The binder covers a patch of the ribosome maturation factor RimM where nonpolar side chains on short strands lie beside acidic residues, loops and a helical turn near the end of the chain. The binder, a 63-residue miniprotein, presents its second and third helices to this surface. All structures and binding changes described here are computational predictions rather than observations.

Target sequence: MVAPAGHRRKRVAGAQRPRGSGGSEDRIIVGEVVGAHGVRGDVRVAPVTDFPDRLLGLADAVLVSAGAARPVRVERSGRSGRVVLMKFQGTGTRGAAEALRGATVEIPARDALPLPPGQFYTFQVIGLEVRTPEGKAIGRIVDILRTGSNDVYVVRPPEGGEILLPAVDSVVQRIDIGAGELVARLPEWTS

Starting binder: MRHPELSPEQLRALRQFRREFEARNGRFSRRYFEQAAVELLEFLAERGFTASEKRAGIEEFFQ

Folding the sequences together gives this model.
């Protein structure tokens, strides 16, 4: 499906968000270690789809393995086909590099690359409070369904259940990341 | 099994809705991209799909 040229849409990038984070302390996943490269501790890192180049030039990151997170310094990186070769400070042998297989490479959410106006990362939209233009609180966004066209926001009211809102201009009136809210005009069939 | 949440009857209704939507609006038209999610969600609500069935219906419609 190809969107018509020039039409503005509400969009959410597909980067995965680590659990248990909120606010300025959130991290996003930008890659996954898929194996060792060579004998000096280099690793092969598969970039996530929404951040194909974010690993290049990265100086600091957090490695997460088996739920344990540790800060690391990146000594160098370079693209090699579909992966990025990376050397982390303190990882100096093939054995140490292989032990990192399956670890995620994460950065603070605030360091994510800017998106064009009207586009948002998943972590920016998940957790927003949904209100009507009149100020009535509806619930919080807990998930986003990707359609290839307009996304669908999954809103959970405090009383439970789910309200599905299409991310189109007739419904989504304003997204205010700083205020933590999204203003939506509810279609009649949502009640 | 791609959408085990959906009954054969629900799949038939959803596919019929998709054909009718495409007949009214054309495939890959501006209306298709702007309105498909809205009209689909209305259809799912009017037919009483549960939350998990609605999610599955959206995936089936747009795949």
């Amino acid at each position: 499906m190809v969107a018509p040229a020039g039409h503005r849409r509400k969009r959410v990038a597909g980067a995965q968000r680590p659990r248990g984070s909120g606010g300025s302390e959130d991290r996003i996943i930008v890659g996954e270690v898929v194996g060792a490269h060579g004998v000096r501790g280099d690793v092969r890192v598969a970039p996530v789809t929404d951040f194909p180049d974010r690993l290049l030039g990265l100086a600091d990151a957090v490695l997460v393995s088996a739920g344990a997170a540790r800060p690391v310094r990146v000594e160098r990186s370079g693209r090699s086909g579909r992966v990025v070769l990376m050397k982390f400070q303190g990882t100096g042998t093939r054995g140490a590099a292989e032990a990192l297989r399956g670890a995620t490479v994460e950065i603070p959410a605030r360091d994510a690359l800017p998106l064009p106006p009207g586009q948002f990362y998943t972590f920016q939209v998940i957790g927003l409070e949904v209100r009507t233009p009149e100020g009535k609180a509806i619930g919080r966004i807990v998930d986003i369904l990707r359609t290839g066209s307009n996304d669908v926001y999954v809103v959970r009211p405090p009383e439970g259940g789910e309200i599905l809102l299409p991310a189109v201009d007739s419904v989504v009136q304003r997204i205010d990341i700083g205020a933590g809210e999204l203003v939506a005009r509810l279609p009649e069939w949502t009640s | 099994m791609r959408h085990p949440e959906l009954s054969p009857e629900q799949l038939r209704a959803l596919r019929q809705f998709r054909r009718e939507f495409e007949a009214r609006n054309g495939r890959f038209s501006r209306r298709y991209f702007e309105q498909a999610a809205v009209e689909l969600l209305e259809f799912l609500a009017e037919r009483g799909f549960t939350a998990s069935e609605k999610r599955a219906g959206i995936e089936e419609f747009f795949q």

## Glu34→Met/Arg55→Tyr

Think of Glu34→Met/Arg55→Tyr as a large downgrade to predicted binding. Originally, binder Glu34 hydrogen-bonds to target His7, while Arg55 forms salt bridges with target Asp143 and Glu162. Neither new side chain is charged, which may explain why the variant cannot be placed reliably.

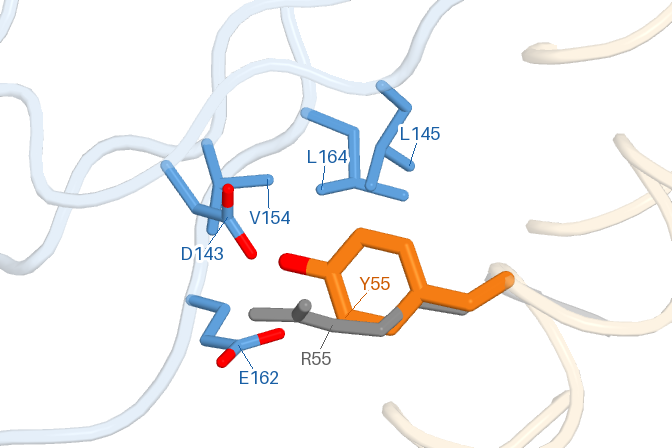
Arg55→Tyr laid onto the earlier pose near Asp143 and Glu162, with the old side chain gray, the new one orange and target residues blue. Throughout, dashed lines are the polar contacts of just the one model drawn; some don't hold up in repeat predictions, and the text doesn't count them.

## Arg30→Glu/Lys54→Phe

Arg30→Glu/Lys54→Phe seems to diminish modelled affinity sharply. Binder Arg30 originally rests against target Pro4, and Lys54 against target Leu164. The variant reverses one charge and exchanges another for a bulky ring; with no dependable pose, neither replacement can be singled out.

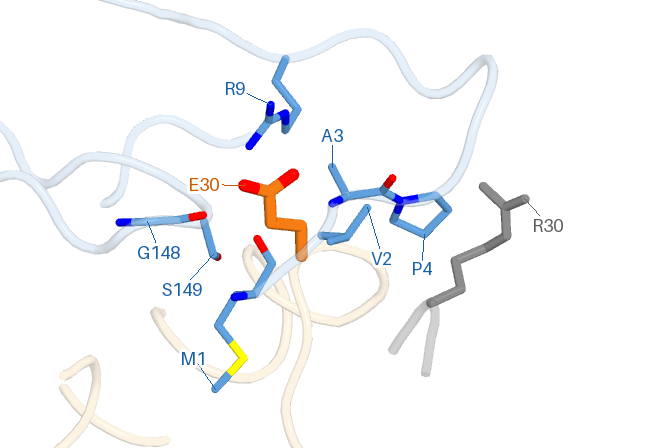
Arg30→Glu laid onto the earlier pose near target Pro4, Arg9 and Ser149.

## Phe33→His/Glu42→Arg

If Phe33→His/Glu42→Arg is introduced into the second helix, binding is predicted to improve. His33 keeps a backbone hydrogen bond to target Ser149 but gives up the phenylalanine's packing there and on Met1, Val2 and Pro4. Arg42, like the glutamate, lies against target Trp189, and a cation may suit that aromatic ring better, though its contribution is not isolated. Both replacements are carried forward.

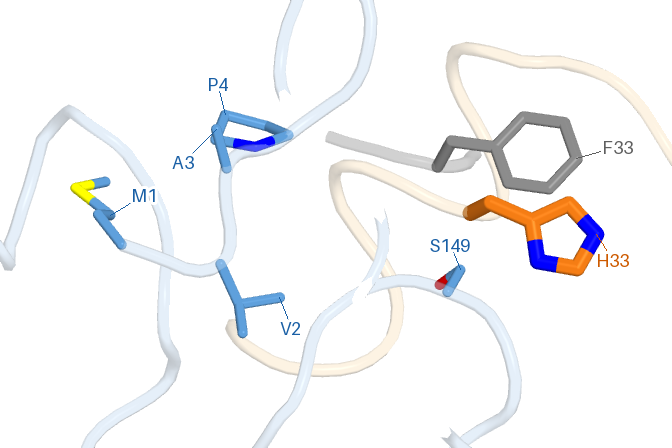
Phe33→His with target Met1 to Pro4 and Ser149.

## Arg30→Gln/Arg55→Gln

For Arg30→Gln/Arg55→Gln, the computed result is a large loss relative to the best design so far, with no reliable pose. Binder Arg30 has no persistent target contact by now, whereas Arg55 still pairs with target Asp143 and Glu162. Losing those salt bridges to a neutral amide is the likelier cause.

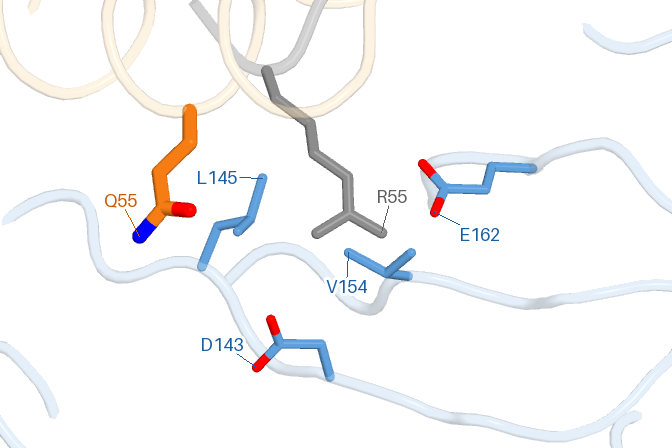
Arg55→Gln with target Asp143, Leu145, Val154 and Glu162.

## Leu41→Gln/Arg42→Tyr/Ala51→Arg

By the model's reckoning, Leu41→Gln/Arg42→Tyr/Ala51→Arg is a much weaker binder, and its placement is uncertain. Binder Leu41 normally sits among target Val152, Leu164, Pro166 and Trp189, a nonpolar site that probably disfavors an amide. Tyrosine replacing the arginine on Trp189, or added bulk where Ala51 grazes target Glu162, could also contribute.

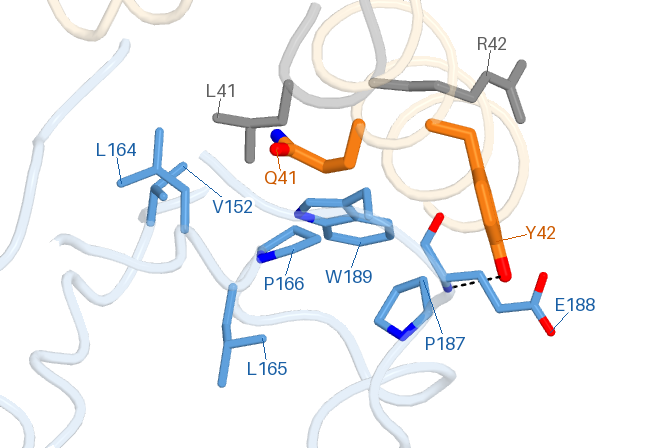
Leu41→Gln/Arg42→Tyr with target Val152, Leu164, Pro166 and Trp189.

## Arg18→Lys/Glu59→Arg

The Arg18→Lys/Glu59→Arg variant probably binds better, according to the prediction. Neither position, in the binder's first and third helices respectively, touches the target consistently before or after, so contacts do not explain the gain. Both replacements are kept.

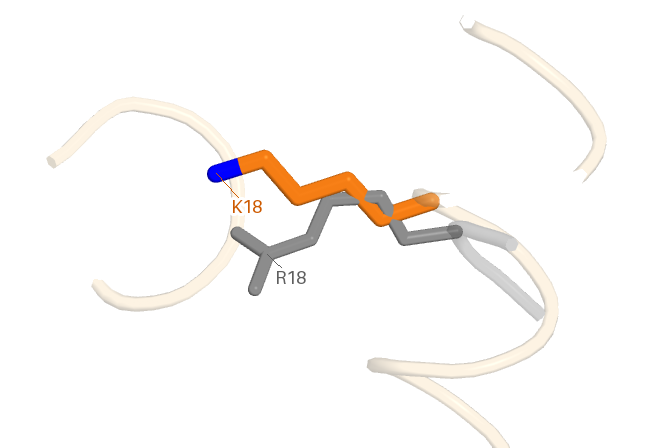
Arg18→Lys, with no target residue close enough to be drawn.

## Phe28→Gly/Val38→Pro/Ile58→Val

Think of Phe28→Gly/Val38→Pro/Ile58→Val as an upgrade to predicted binding. Binder position 28, in a loop, has no lasting target contact either way. Pro38 keeps the valine's packing against target Pro166 and Val168, and Val58 settles on target Leu145, which the isoleucine only brushed. Elsewhere, binder Lys54 loses its packing on Leu164, and Arg55 approaches the like-charged target Arg156. Compact nonpolar side chains may fit better here, but the credit cannot be divided; all three are retained.

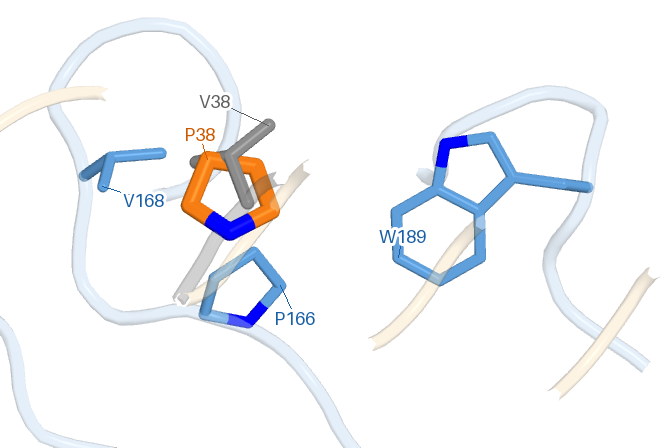
Val38→Pro with target Pro166, Val168 and Trp189.

## Leu41→Lys

Leu41→Lys seems to diminish modelled affinity greatly. The leucine contacts target Val152, Leu164, Leu165, Pro166 and Trp189; the lysine instead forms a salt bridge with target Glu162, and the binder adopts a different pose. The nonpolar site apparently cannot accommodate a charge, and the new ion pair does not compensate.

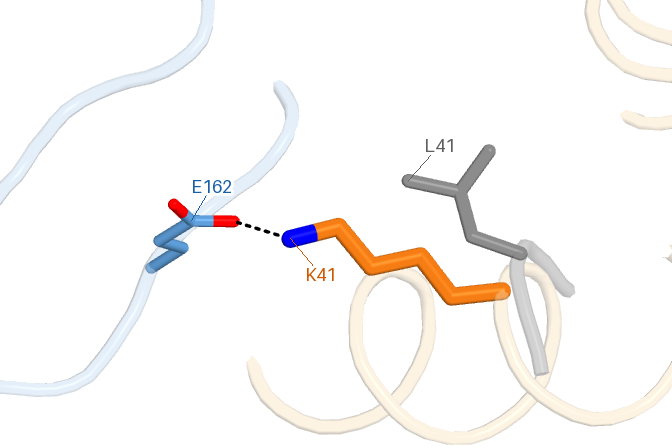
Leu41→Lys with target Glu162, the old binder laid onto the new pose.

## Glu34→Ser/Leu41→Phe/Phe62→Val

If Glu34→Ser/Leu41→Phe/Phe62→Val is introduced, binding is expected to weaken greatly, and no trustworthy pose emerges. Beforehand, binder Glu34 only skims target Asn150 and Val168, while Phe62 rests on target Thr147. A rigid ring may be too large for the Leu41 site, and valine too short to reach Thr147, but these effects are not separated.

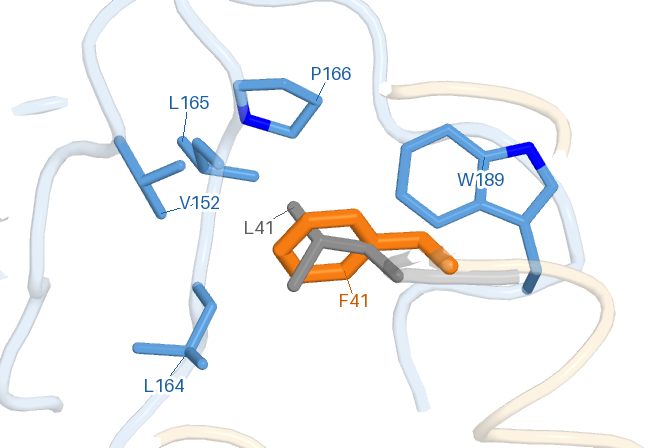
Leu41→Phe with target Val152, Leu164, Pro166 and Trp189.

## Leu41→Ala

For Leu41→Ala, the computed result is a large loss against the best design so far. Of the leucine's target partners, alanine retains only Trp189. Binder Lys54 gains packing on target Leu164 and a hydrogen bond to the Glu162 backbone, without making up the difference. This single replacement suggests that position 41 must fill its site as well as be nonpolar.

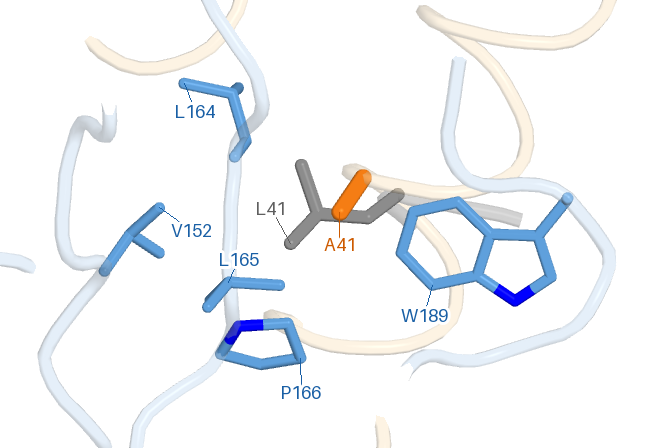
Leu41→Ala with target Val152, Leu164, Pro166 and Trp189.

## Arg42→Met/Arg55→Lys

By the model's reckoning, Arg42→Met/Arg55→Lys binds far more weakly and has no well-defined pose. Lysine preserves the charge at binder position 55 but lacks the broad guanidinium group that may let arginine engage target Asp143 and Glu162 together. Methionine also removes the cation beside target Trp189, so either replacement could be responsible.

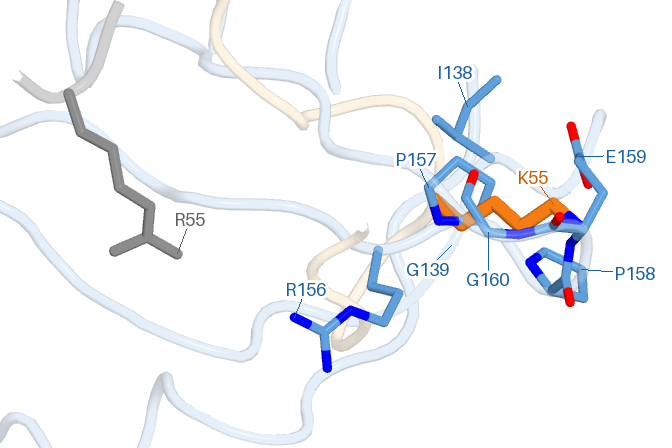
Arg55→Lys laid onto the earlier pose, with target Ile138, Gly139 and Arg156 to Gly160.

## Arg30→Tyr/Leu41→Asn

The Arg30→Tyr/Leu41→Asn variant probably binds much worse, and the prediction cannot place it with confidence. Binder Arg30 merely grazes target Ala5, so suspicion falls on Asn41. It resembles leucine in shape, but its amide would find few hydrogen-bond partners among target Val152, Leu164 and Pro166.

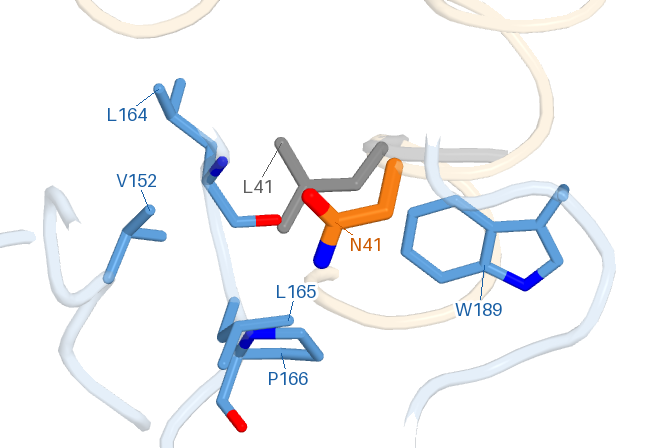
Leu41→Asn laid onto the earlier pose, with target Val152, Leu164, Pro166 and Trp189.

## His33→Met

Think of His33→Met as neutral for predicted binding. Methionine lies against target Ser149 as histidine does, suggesting that this loop contact needs no particular ring or polar group. Binder Arg55 is no longer close to target Arg156, with no evident benefit. His33 stays.

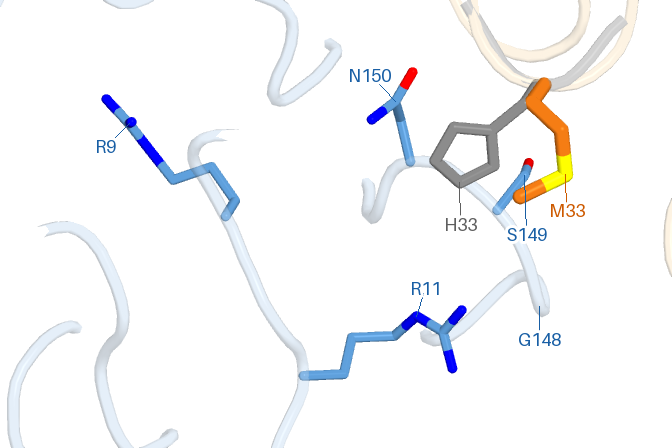
His33→Met with target Gly148, Ser149 and Asn150.

## His33→Tyr/Ala37→Gln/Leu41→Ile

His33→Tyr/Ala37→Gln/Leu41→Ile seems to leave modelled affinity intact. Tyr33 reaches beyond target Ser149 to pack against Pro4 and hydrogen-bond with Asn150 and the His7 backbone. Where Ala37 made only glancing contact, Gln37 hydrogen-bonds to target Thr147, Ser149 and the Asn150 backbone. Ile41 keeps the leucine's partners except Leu165. The new bonds may only repay the cost of displacing water, or offset a poorer isoleucine fit. None of these replacements is adopted.

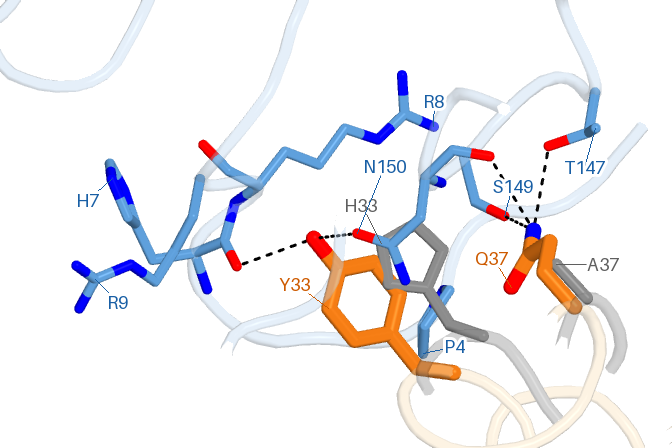
His33→Tyr/Ala37→Gln with target Pro4, His7, Thr147, Ser149 and Asn150.

## Lys54→Gln

If Lys54→Gln is introduced into the third helix, binding is predicted to improve. The lysine lightly touches target Leu164 and Ser191, the glutamine only Leu164. Neighboring binder Arg55, however, regains packing on target Leu145 and is no longer near Arg156. The benefit may be indirect, although His33→Met also relieved that like-charge approach without a gain. Gln54 is carried forward.

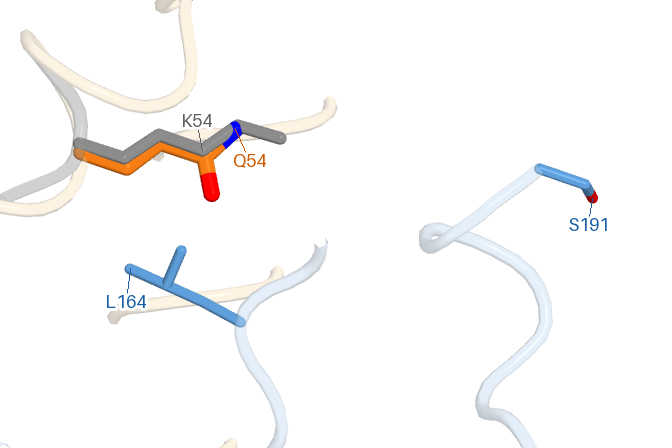
Lys54→Gln with target Leu164 and Ser191.

## Gln54→Arg/Phe62→Trp

For Gln54→Arg/Phe62→Trp, the computed result is a loss relative to the best design so far. Arg54 just brushes target Leu164, as the glutamine does, while Trp62 extends the phenylalanine's contact from target Thr147 to Gly148. Restoring a positive charge at position 54 may undo the preceding gain, though the larger ring could also be at fault.

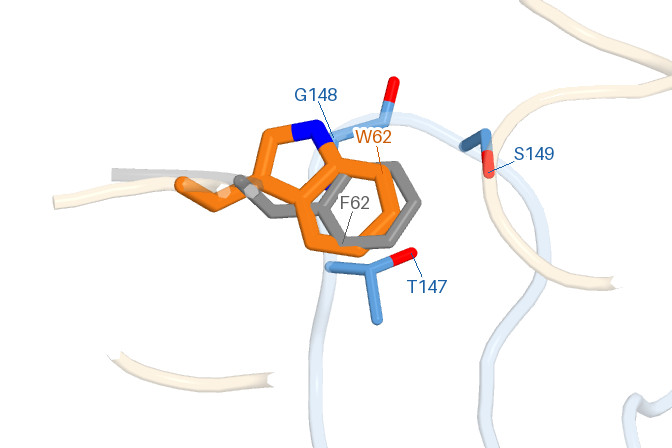
Phe62→Trp with target Thr147, Gly148 and Ser149.

## The resulting design

The best design overall is the Lys54→Gln variant, which carries Arg18→Lys/Phe28→Gly/Phe33→His/Val38→Pro/Glu42→Arg/Lys54→Gln/Ile58→Val/Glu59→Arg. It is predicted to bind far better than the starting binder, through a confidently modelled interface.

Final binder: MRHPELSPEQLRALRQFKREFEARNGRGSRRYHEQAAPELLRFLAERGFTASEQRAGVREFFQ

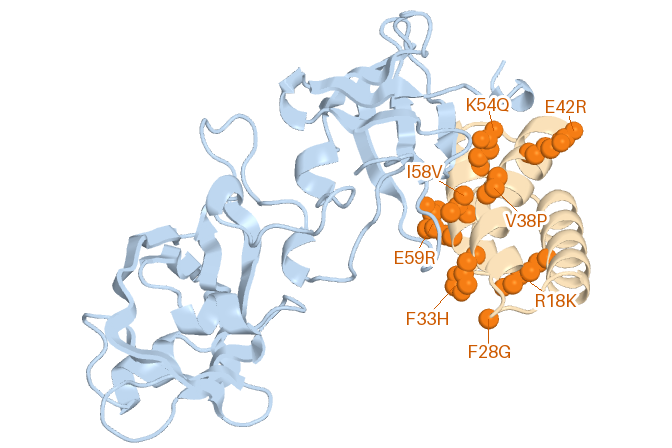
The final complex, with the target pale blue, the binder pale orange and side chains that differ from the start as orange spheres.

The predictions favor a binder anchored at positions 41 and 55. Position 41 needs a medium-sized, branched aliphatic side chain among target Val152, Leu164, Pro166 and Trp189: leucine, or perhaps isoleucine. Alanine and lysine there are each very costly, and variants containing glutamine, asparagine or phenylalanine fare as badly. Position 55 appears to need arginine against target Asp143 and Glu162, although it is never replaced alone.

Around these anchors, the favored design places compact nonpolar residues at 38 and 58, against target Pro166 and Leu145 respectively, Arg42 and Ala45 on Trp189, Ala51 beside Glu162, and Phe62 on Thr147. Position 33 tolerates varied side chains, while position 54 does best with neutral glutamine among those tried. Extra polar contacts with the Thr147 to Asn150 loop bring no evident predicted gain, and the main things to avoid are leaving the nonpolar site underfilled, putting a polar group into it, and giving up the arginine's salt bridges.